Mutating an antibody Fv against a cytochrome b5 heme-binding domain protein

The target is a cytochrome b5 heme-binding domain-containing protein, or possibly one domain of it. The site of interest spans helices and neighbouring loops, and offers a mix of aromatic, polar and charged side chains. Nothing here is measured: all structures and outcomes are computed predictions.

Target sequence: MADPLASPRPHLQSTKSFDPRTPVALEKPKEDPISYEELQKHDGSDPNHPVWVAVKGTIFDVSRNNAYGQGGNYHVFAGKDPSRALAMSSLKPEDCVPDWSDLEDKHKTVLDEWYTFFSKRYNIVGKVSHEAKL

Starting antibody Fv: VH: QVQLQESGPGLVKPSETLSLTCTVSGFSDSIQFVHWVRQAPGKGLEWLGVIIVGLGTSYNTPFTSRLTISVDTSKNQFSLKLSSVTAADTAVYYCARESNRYLDHWGQGTLVTVSS VL: EIVLTQSPDFQSVTPKEKVTITCRASQSVSNNLHWYQQKPDQSPKLLIKHVSTLASGIPSRFSGSGSGTDFTLTINSLEAEDAATYYCQQGSIGTTTFGQGTKLEIK

Structure prediction before any mutation:
């Protein structure tokens, strides 16, 4: 079995519907400044930490979706701001960086749509800040 | 190159559940979007929904109560289930892959007839 | 919800003529407007992506233009094999809409 999550069946992860037409109860977005170093601690390697993914600098708690955990298909995003990869819909590790500024307008539109997708499904825990002490 | 193949029963009785499978072959190092689209005889294309592998699903509004789209990633096999079918659900059903907001690869389609 | 309205629904055309098909969106779709060709008993085939970019293998007699809400598919010097139904499509993450289709027949 090639499932990196070591779960009994990969399709168990994929049968869950996360449809915005059945709204998720979300907390009020938090604006806490969070360092990139702190974000990186939330990559799923420590089971006592929630798993975080930043999009356009906004940090989302994606813990409810096991795909971001160890061995999951989207673990490459965990503990990072992969905004460039999301703009390109890429799973390549080298694209999992924050800077999308040189991308074409069609990719920037895609990134905004991913931001909306995350906003409907995950709590916002803060924003990446290079000045933050946490 | 990406290829998609639909399969499933061609005949379904009214009130039962229509169940189809789409097998996707070909390597992808991008986020995988698989759509289901149907076409009633003599009619236009009707979007049913999309699964974004590992991230979730989204359904066209008229189908939200009856439609389930899922994937078995070990087989790269996508499923569509449409419950409580009527003759109005008779159509050719397609699966298709999205790339950057357009559907660049389509299966050949499979006709499903809803009849007693 | 975004609605795409094509015009005309049907057109009977003579070979070598120029054919224009329009697609109007109920609200701006930016450059996320794409065109498909569907011949009888076949799957739809991507024709034009992102308004004006021809898909691989599509002859240069096909072109697309427009922006925002108003888009056009043009076939210069129509060939008999172009008899088909044409659809516009827009999409964002999690949703897709098709126009109702335009059927072209050869006189």
């Amino acid at each position: 079995m090639a499932d990196p999550l070591a779960s009994p069946r990969p399709h168990l992860q994929s049968t869950k519907s996360f449809d915005p037409r059945t709204p998720v109860a979300l907390e009020k977005p938090k604006e806490d400044p969070i360092s990139y170093e702190e974000l990186q601690k939330h990559d799923g390697s420590d089971p006592n930490h929630p798993v975080w993914v930043a999009v356009k600098g906004t940090i989302f708690d994606v813990s409810r979706n096991n795909a971001y955990g160890q061995g999951g298909n989207y673990h490459v995003f965990a503990g990072k701001d992969p905004s460039r990869a999301l703009a390109m819909s890429s799973l390549k590790p080298e694209d999992c960086v924050p800077d999308w500024s040189d991308l074409e307008d069609k990719h920037k539109t895609v990134l905004d749509e991913w931001y909306t997708f995350f906003s409907k499904r995950y709590n916002i825990v803060g924003k990446v800040s290079h000045e933050a002490k946490l | 190159q990406v290829q998609l193949q639909e399969s499933g029963p061609g005949l379904v009785k009214p009130s039962e559940t229509l169940s189809l499978t789409c097998t996707v072959s070909g390597f992808s190092d991008s986020i995988q979007f698989v759509h289901w689209v149907r076409q009633a005889p003599g009619k236009g294309l009707e979007w049913l929904g999309v699964i974004i592998v590992g991230l979730g699903t989204s359904y066209n509004t008229p189908f939200t109560s009856r439609l389930t789209i899922s994937v078995d990633t070990s087989k790269n096999q996508f499923s569509l289930k449409l419950s409580s079918v009527t003759a109005a659900d008779t159509a050719v059903y397609y699966c298709a892959r999205e790339s950057n907001r357009y559907l660049d690869h389509w299966g050949q389609g499979t006709l499903v007839t809803v009849s007693s | 919800e975004i609605v795409l309205t094509q015009s005309p629904d049907f057109q009977s055309v003579t070979p070598k003529e120029k054919v224009t098909i329009t697609c109007r969106a109920s609200q701006s779709v930016s450059n996320n407007l794409h065109w498909y060709q569907q011949k009888p008993d076949q799957s739809p085939k991507l024709l034009i992506k992102h308004v004006s970019t021809l898909a691989s293998g599509i002859p240069s007699r096909f072109s697309g233009s427009g922006s925002g809400t108003d888009f056009t598919l043009t076939i210069n010097s129509l060939e008999a094999e172009d008899a088909a139904t044409y659809y516009c499509q827009q999409g964002s993450i999690g949703t897709t809409t098709f126009g109702q289709g335009t059927k072209l027949e050869i006189k």

Heavy- and light-chain residues carry the prefixes H: and L:, while target residues have none. Numbering is sequential along each chain and follows no antibody scheme. Each variant is made from the best design so far and compared with it.

The first variant has arginine in place of both H:Ile31 and H:Gly54, and phenylalanine in place of H:Leu55. In CDR-H1, H:Ile31 rests against Tyr74, Phe77, Ser89, Leu91 and Trp114 and shares a backbone hydrogen bond with Ser89. In CDR-H2, the H:Gly54 backbone hydrogen-bonds to Asn65, and H:Leu55 sits among Tyr68, Tyr74, Trp114 and Phe117. From the prediction, it seems that this variant binds far less strongly than the starting design, which is retained. No reliable pose emerges. Charge and bulk may be hard to fit among these aromatic rings, but no single mutation can be blamed.

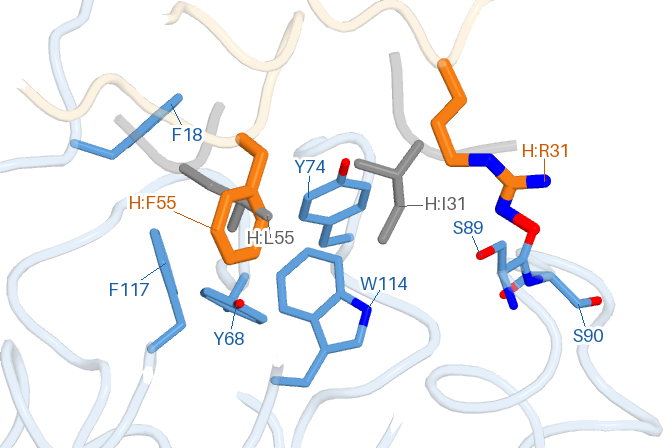
Phenylalanine in place of H:Leu55 and arginine in place of H:Ile31, with old side chains gray, new ones orange, and target residues including Tyr74, Ser89 and Trp114 blue. These views use one predicted model apiece and draw its polar contacts as dashes; a bond that most other predictions lack is treated as absent in the text.

Next comes isoleucine in place of H:Ser58, a CDR-H2 residue that grazes Asp19. With this mutation, predicted binding comes out about equal to that of the starting design, so serine stays. The isoleucine lies against Ser17 and the pose shifts, but nonpolar contact with a small polar residue probably offers little.

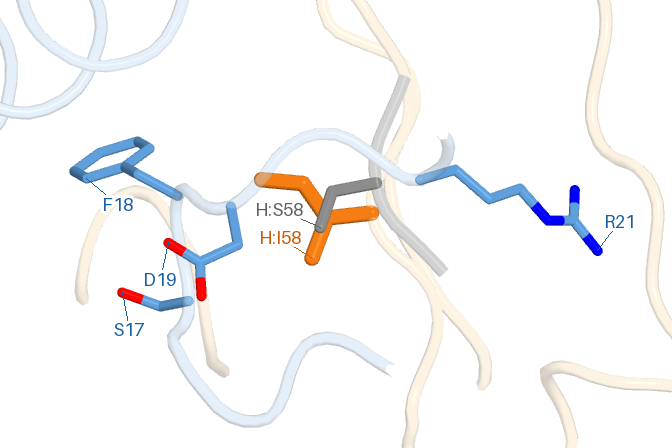
Isoleucine in place of H:Ser58, with Ser17, Phe18, Asp19 and Arg21.

Another variant combines glutamate in place of H:Asp29, serine in place of H:Leu55 and tryptophan in place of H:Tyr59. In CDR-H1, H:Asp29 forms a salt bridge with Lys92 and a backbone hydrogen bond with Leu91. H:Leu55 occupies the aromatic cluster, and H:Tyr59 in CDR-H2 leans on Asp19 and Arg21. Binding is predicted to deteriorate, and the variant is dropped. Its pose is too uncertain to interpret, though a small polar serine would plausibly cover the rings poorly.

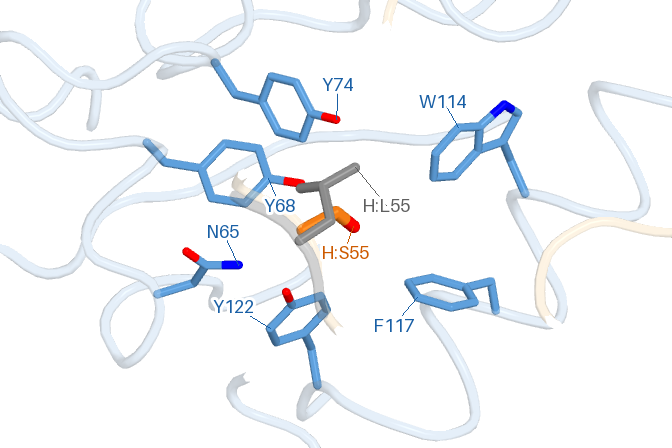
Serine in place of H:Leu55, with Tyr68, Tyr74, Trp114 and Phe117.

In CDR-L3, leucine goes in place of L:Ile93, which touches Glu113, Trp114 and Phe117 and hydrogen-bonds to Glu113 through its backbone. The modelled interaction benefits greatly, making this the best design so far. The pose shifts, and leucine keeps those contacts while adding Phe18. The two side chains are the same size, but leucine branches farther from the backbone, so the gain likely comes from shape.

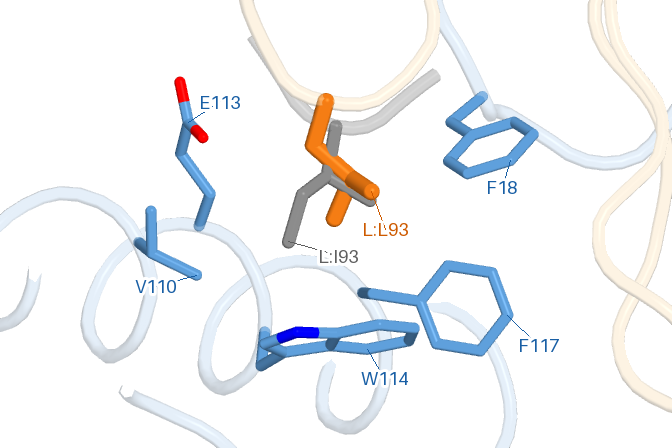
Leucine in place of L:Ile93, with Phe18, Glu113, Trp114 and Phe117.

With L:Leu93 carried forward, methionine is tried in place of H:Tyr59, which now only brushes Arg21. This variant seems, by computation, to bind about as strongly as the best design so far, and is not kept. Methionine finds no lasting contact, suggesting that the position contributes little in this pose.

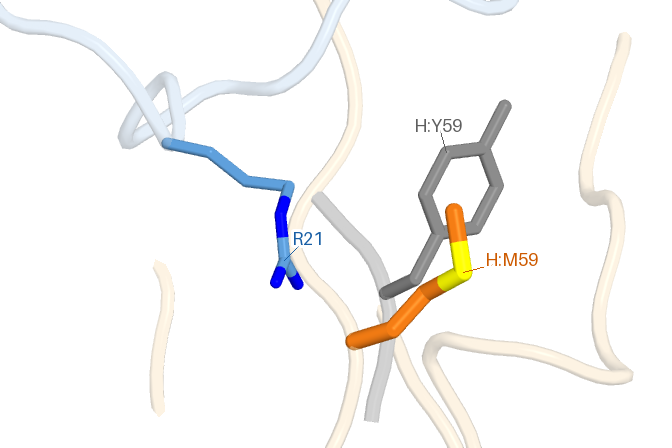
Methionine in place of H:Tyr59, with Arg21.

The next mutation is lysine in place of H:Leu55, which at this stage contacts Tyr74, Trp114 and Phe117. Computed binding comes out much weaker than for the best design so far, so leucine remains. Lysine still reaches Trp114 and Phe117 but loses Tyr74. Its charged tip is probably costly to pull out of water, and its unbranched chain may fill the space less well.

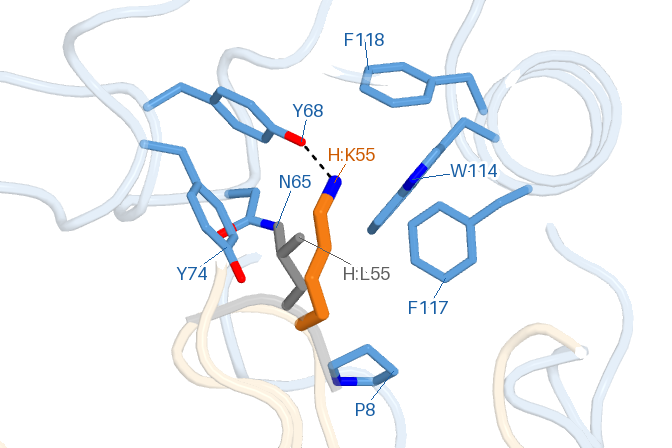
Lysine in place of H:Leu55, with Tyr68, Tyr74, Trp114 and Phe117.

A further variant puts tyrosine in place of H:Leu55, serine in place of H:Arg101 and threonine in place of L:Ser92. The leucine meets the same rings, H:Arg101 in CDR-H3 touches Val110 and forms a salt bridge with Glu113, and L:Ser92 in CDR-L3 skims Glu113. Binding is expected to deteriorate sharply, and the variant is set aside. Without a dependable pose, crowding at the rings and loss of the salt bridge are only possible explanations.

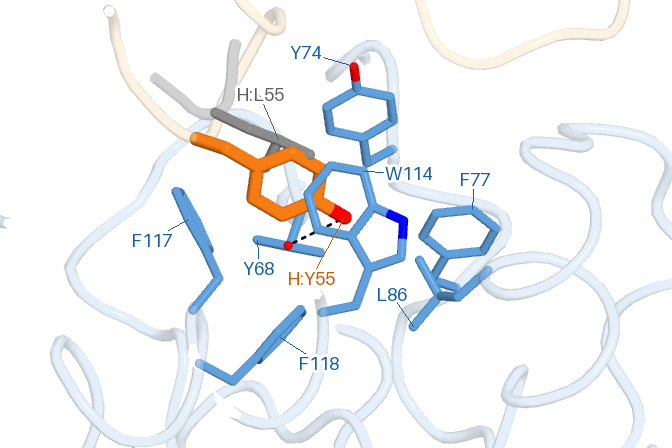
Tyrosine in place of H:Leu55, with Tyr68, Tyr74, Phe77, Trp114 and Phe117.

In CDR-H2, proline goes in place of H:Val53, whose backbone hydrogen-bonds to Tyr74. The predicted interaction benefits, and H:Pro53 joins L:Leu93 in the best design so far. The same hydrogen bond is present afterwards, so the contacts do not explain the gain. Proline restricts backbone rotation and may hold the loop in a suitable shape.

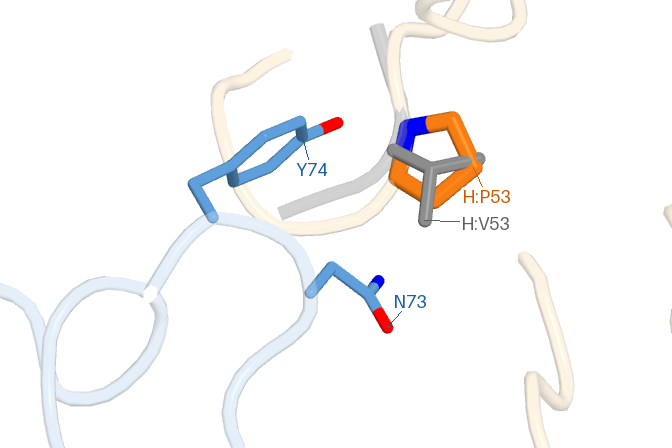
Proline in place of H:Val53, with Asn73 and Tyr74.

Glutamine is then tried in place of L:Thr95, a CDR-L3 residue in marginal contact with Ser17. In the model, this variant seems to bind about as strongly as the best design so far, and threonine stays. Glutamine also only grazes Ser17, so its longer polar side chain apparently finds nothing to use.

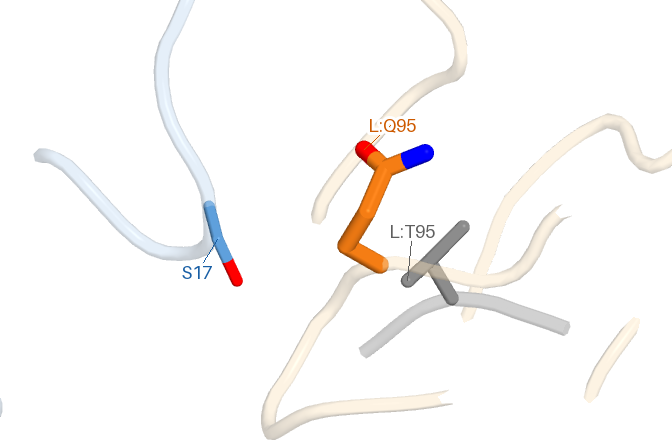
Glutamine in place of L:Thr95, with Ser17.

The following variant has tyrosine in place of H:Phe33, phenylalanine in place of H:Leu55 and threonine in place of H:Arg101. H:Phe33 in CDR-H1 rests on Trp114, H:Leu55 meets Tyr68, Tyr74, Trp114 and Phe117, and H:Arg101 engages Val110 and Glu113. Predicted binding comes out far weaker, and none of the mutations is kept. In a shifted pose, H:Tyr33 hydrogen-bonds to Ser89 and Trp114, H:Phe55 trades Tyr68 for Phe118, and H:Thr101 has no stable contact. H:Ile31 also loses Tyr74 and Trp114. The new hydrogen bonds apparently cannot offset the disturbed packing and missing salt bridge.

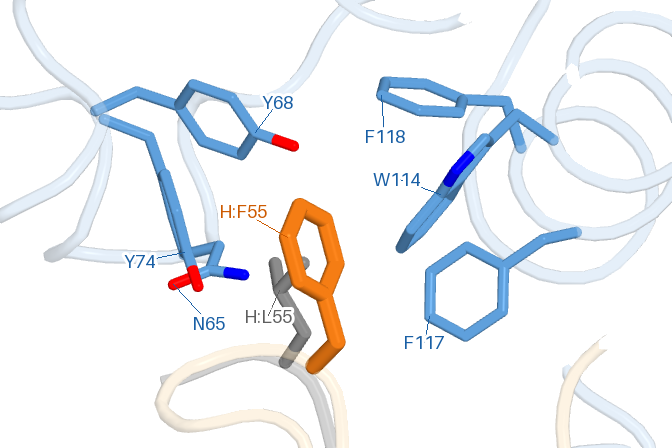
Phenylalanine in place of H:Leu55, with Tyr68, Tyr74, Trp114, Phe117 and Phe118.

A single mutation follows, isoleucine in place of H:Phe33, the ring that lies against Trp114. Binding is predicted to deteriorate, so phenylalanine is retained. Isoleucine makes no consistent contact with the target, although H:Asn100 gains a hydrogen bond to Ser89. The shorter side chain probably cannot reach the tryptophan as an aromatic ring does.

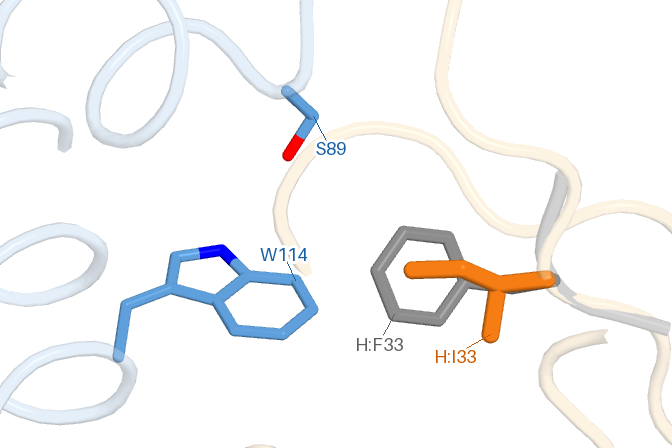
Isoleucine in place of H:Phe33, with Ser89 and Trp114.

The next variant alters each heavy-chain CDR, with proline in place of H:Ser30, isoleucine in place of H:Thr57 and aspartate in place of H:Asn100. The old contacts are all faint: H:Ser30 with Ser89, Ser90 and Leu91, H:Thr57 with Phe18, and H:Asn100 with Met88 and His107. The computed interaction suffers badly, and the variant is discarded. H:Pro30 presses on Ser90 and Leu91, H:Ile57 brushes the Phe18 loop and Arg121, and H:Asp100 forms a salt bridge with Lys106. The pose shifts, giving the H:Leu67 backbone a hydrogen bond to Arg21 while H:Asp29 loses both Leu91 and Lys92. This rearrangement may cost more than the new contacts return, though its cause is not isolated.

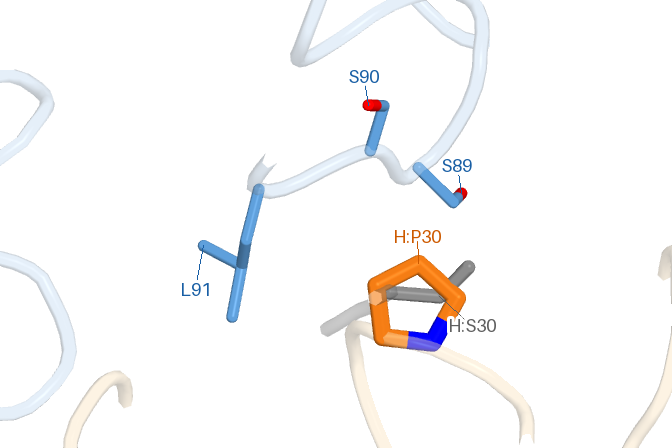
Proline in place of H:Ser30, with Ser89, Ser90 and Leu91.

Another combination is glutamate in place of H:Gly56, leucine in place of H:Asn100 and phenylalanine in place of L:Leu93. H:Gly56 in CDR-H2 scarcely meets Phe18, and H:Asn100 skims Met88 and His107. L:Leu93 contacts Phe18, Glu113, Trp114 and Phe117, with backbone hydrogen bonds to Ser17 and Glu113. By prediction, this variant seems to bind more strongly than the best design so far, and it takes over that role. H:Glu56 lies along Phe18, Arg21 and Phe117 and forms a salt bridge with Arg121, while H:Leu100 rests on His107. L:Phe93 keeps the leucine's packing partners without its hydrogen bonds. Elsewhere, H:Phe33 gains Phe18, H:Ile52 loses Trp114 and H:Arg101 loses Val110. Charge pairing and wider nonpolar contact plausibly help, but the credit belongs to the mutations as a set.

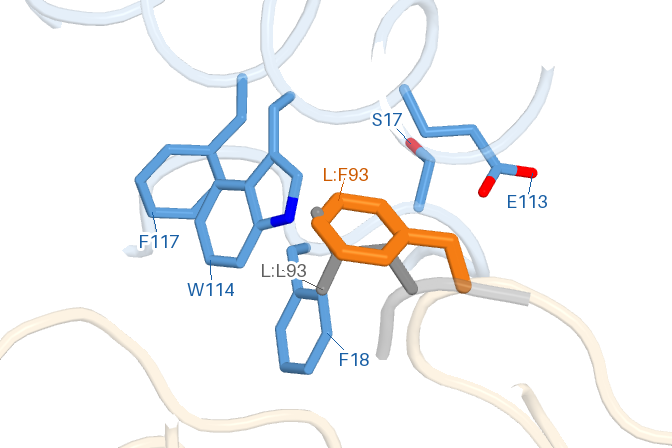
Phenylalanine in place of L:Leu93, with Ser17, Phe18, Glu113, Trp114 and Phe117.

On this background, tyrosine goes in place of H:Ser99, a CDR-H3 residue with no regular partner on the target. Modelled binding comes out about equal, and serine stays. Tyrosine touches Ser89 and hydrogen-bonds to the Met88 backbone, but H:Ile31 loses Tyr74, so gain and loss may cancel.

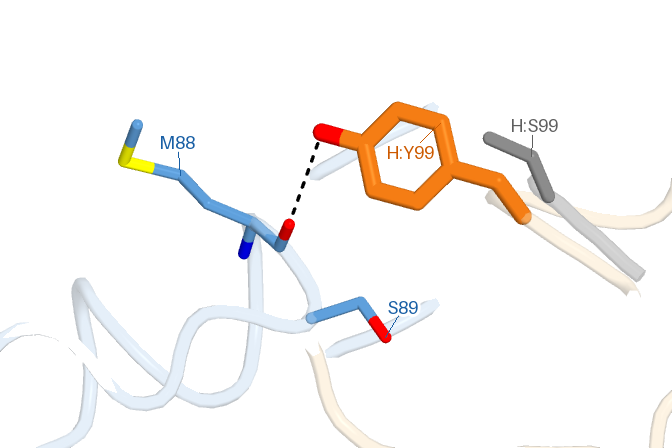
Tyrosine in place of H:Ser99, with Met88 and Ser89.

In CDR-L3, leucine is tried in place of L:Gly94, which lightly touches Phe18. Binding is expected to persist essentially unchanged, and glycine is retained. Leucine only grazes Ser17, while H:Phe33, H:Val50 and H:Ile52 all lose contact with Phe18. The contacts do not explain why these losses cost so little.

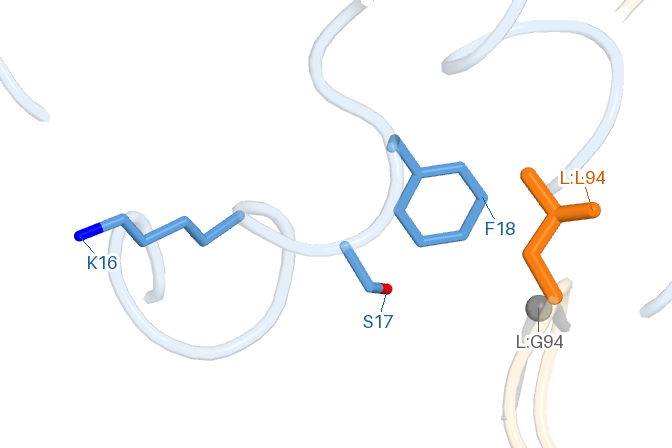
Leucine in place of L:Gly94, with Lys16, Ser17 and Phe18.

Next is glycine in place of H:Asp29, the partner of Lys92 and of the Leu91 backbone. The predicted interaction is largely unaffected, and aspartate stays. Glycine gives up the packing and salt bridge with Lys92 but preserves the backbone hydrogen bond. The salt bridge therefore appears dispensable, perhaps because water competes well for both charges.

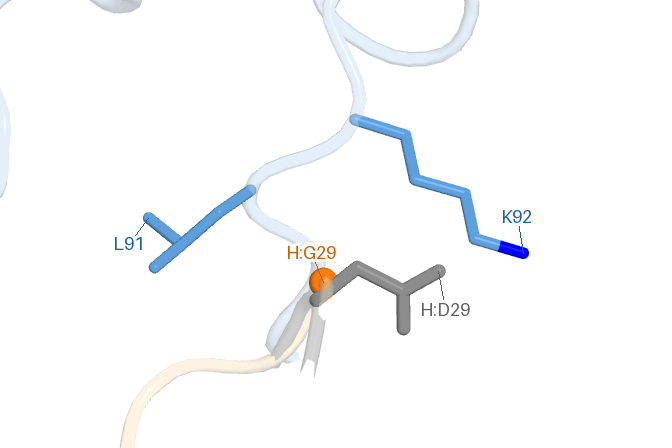
Glycine in place of H:Asp29, with Leu91 and Lys92.

Glutamine is then put in place of H:Tyr59, still in slight contact with Arg21. This variant seems, as modelled, to bind about as strongly as the best design so far, and is not adopted. Like methionine, glutamine holds no steady contact, which again suggests a peripheral position.

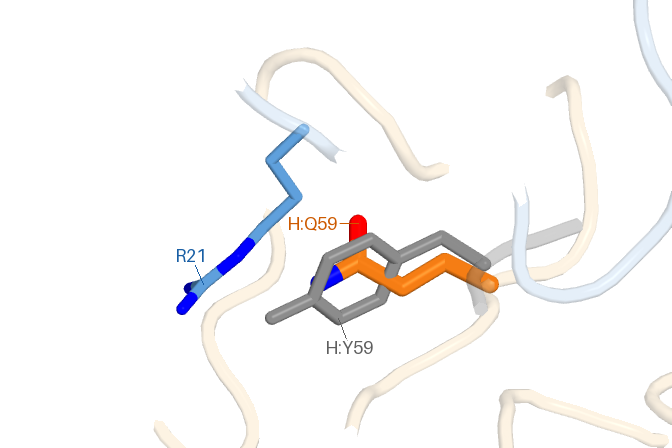
Glutamine in place of H:Tyr59, with Arg21.

The best design overall has proline in place of H:Val53, glutamate in place of H:Gly56, leucine in place of H:Asn100 and phenylalanine in place of L:Ile93. It is predicted to bind far more strongly than the starting design, and its interface is modelled with confidence.

Final design: VH: QVQLQESGPGLVKPSETLSLTCTVSGFSDSIQFVHWVRQAPGKGLEWLGVIIPGLETSYNTPFTSRLTISVDTSKNQFSLKLSSVTAADTAVYYCARESLRYLDHWGQGTLVTVSS VL: EIVLTQSPDFQSVTPKEKVTITCRASQSVSNNLHWYQQKPDQSPKLLIKHVSTLASGIPSRFSGSGSGTDFTLTINSLEAEDAATYYCQQGSFGTTTFGQGTKLEIK

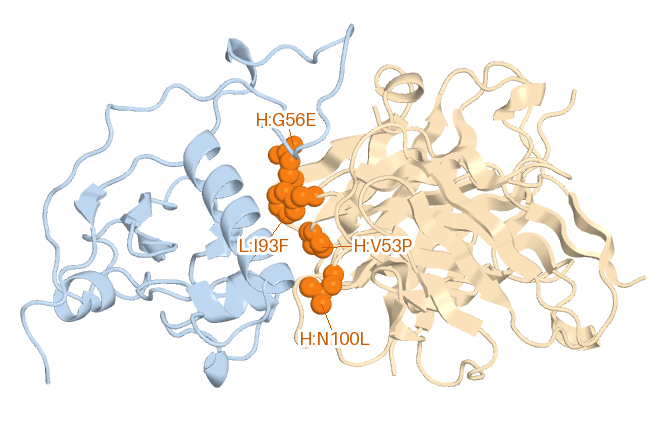
The whole final complex, with the target pale blue, the binder pale orange and the side chains that differ from the start as orange spheres.

For this target, the predictions favor well-fitted nonpolar side chains over the aromatic surface around Tyr74, Trp114 and Phe117, extending to Phe18. That means isoleucine at H:31, leucine at H:55, phenylalanine at H:33, and leucine or phenylalanine at L:93. They also favor proline at H:53, and the preferred pose retains backbone hydrogen bonds from H:29 to Leu91, H:31 to Ser89, H:53 to Tyr74 and H:54 to Asn65. Around this core, H:Arg101 pairs with Glu113, H:Glu56 pairs with Arg121 and H:Leu100 covers His107, although the latter two mutations are supported only together with L:Phe93.

The predictions argue against lysine at H:55 and isoleucine at H:33. Serine and aromatic residues at H:55 also deserve caution, though they appear only in combinations. The single mutations tried at H:29, H:58, H:59, H:99, L:94 and L:95 make little computed difference, and new polar contacts are not expected to pay when they come at the expense of core packing or the CDR-H1 backbone pairing.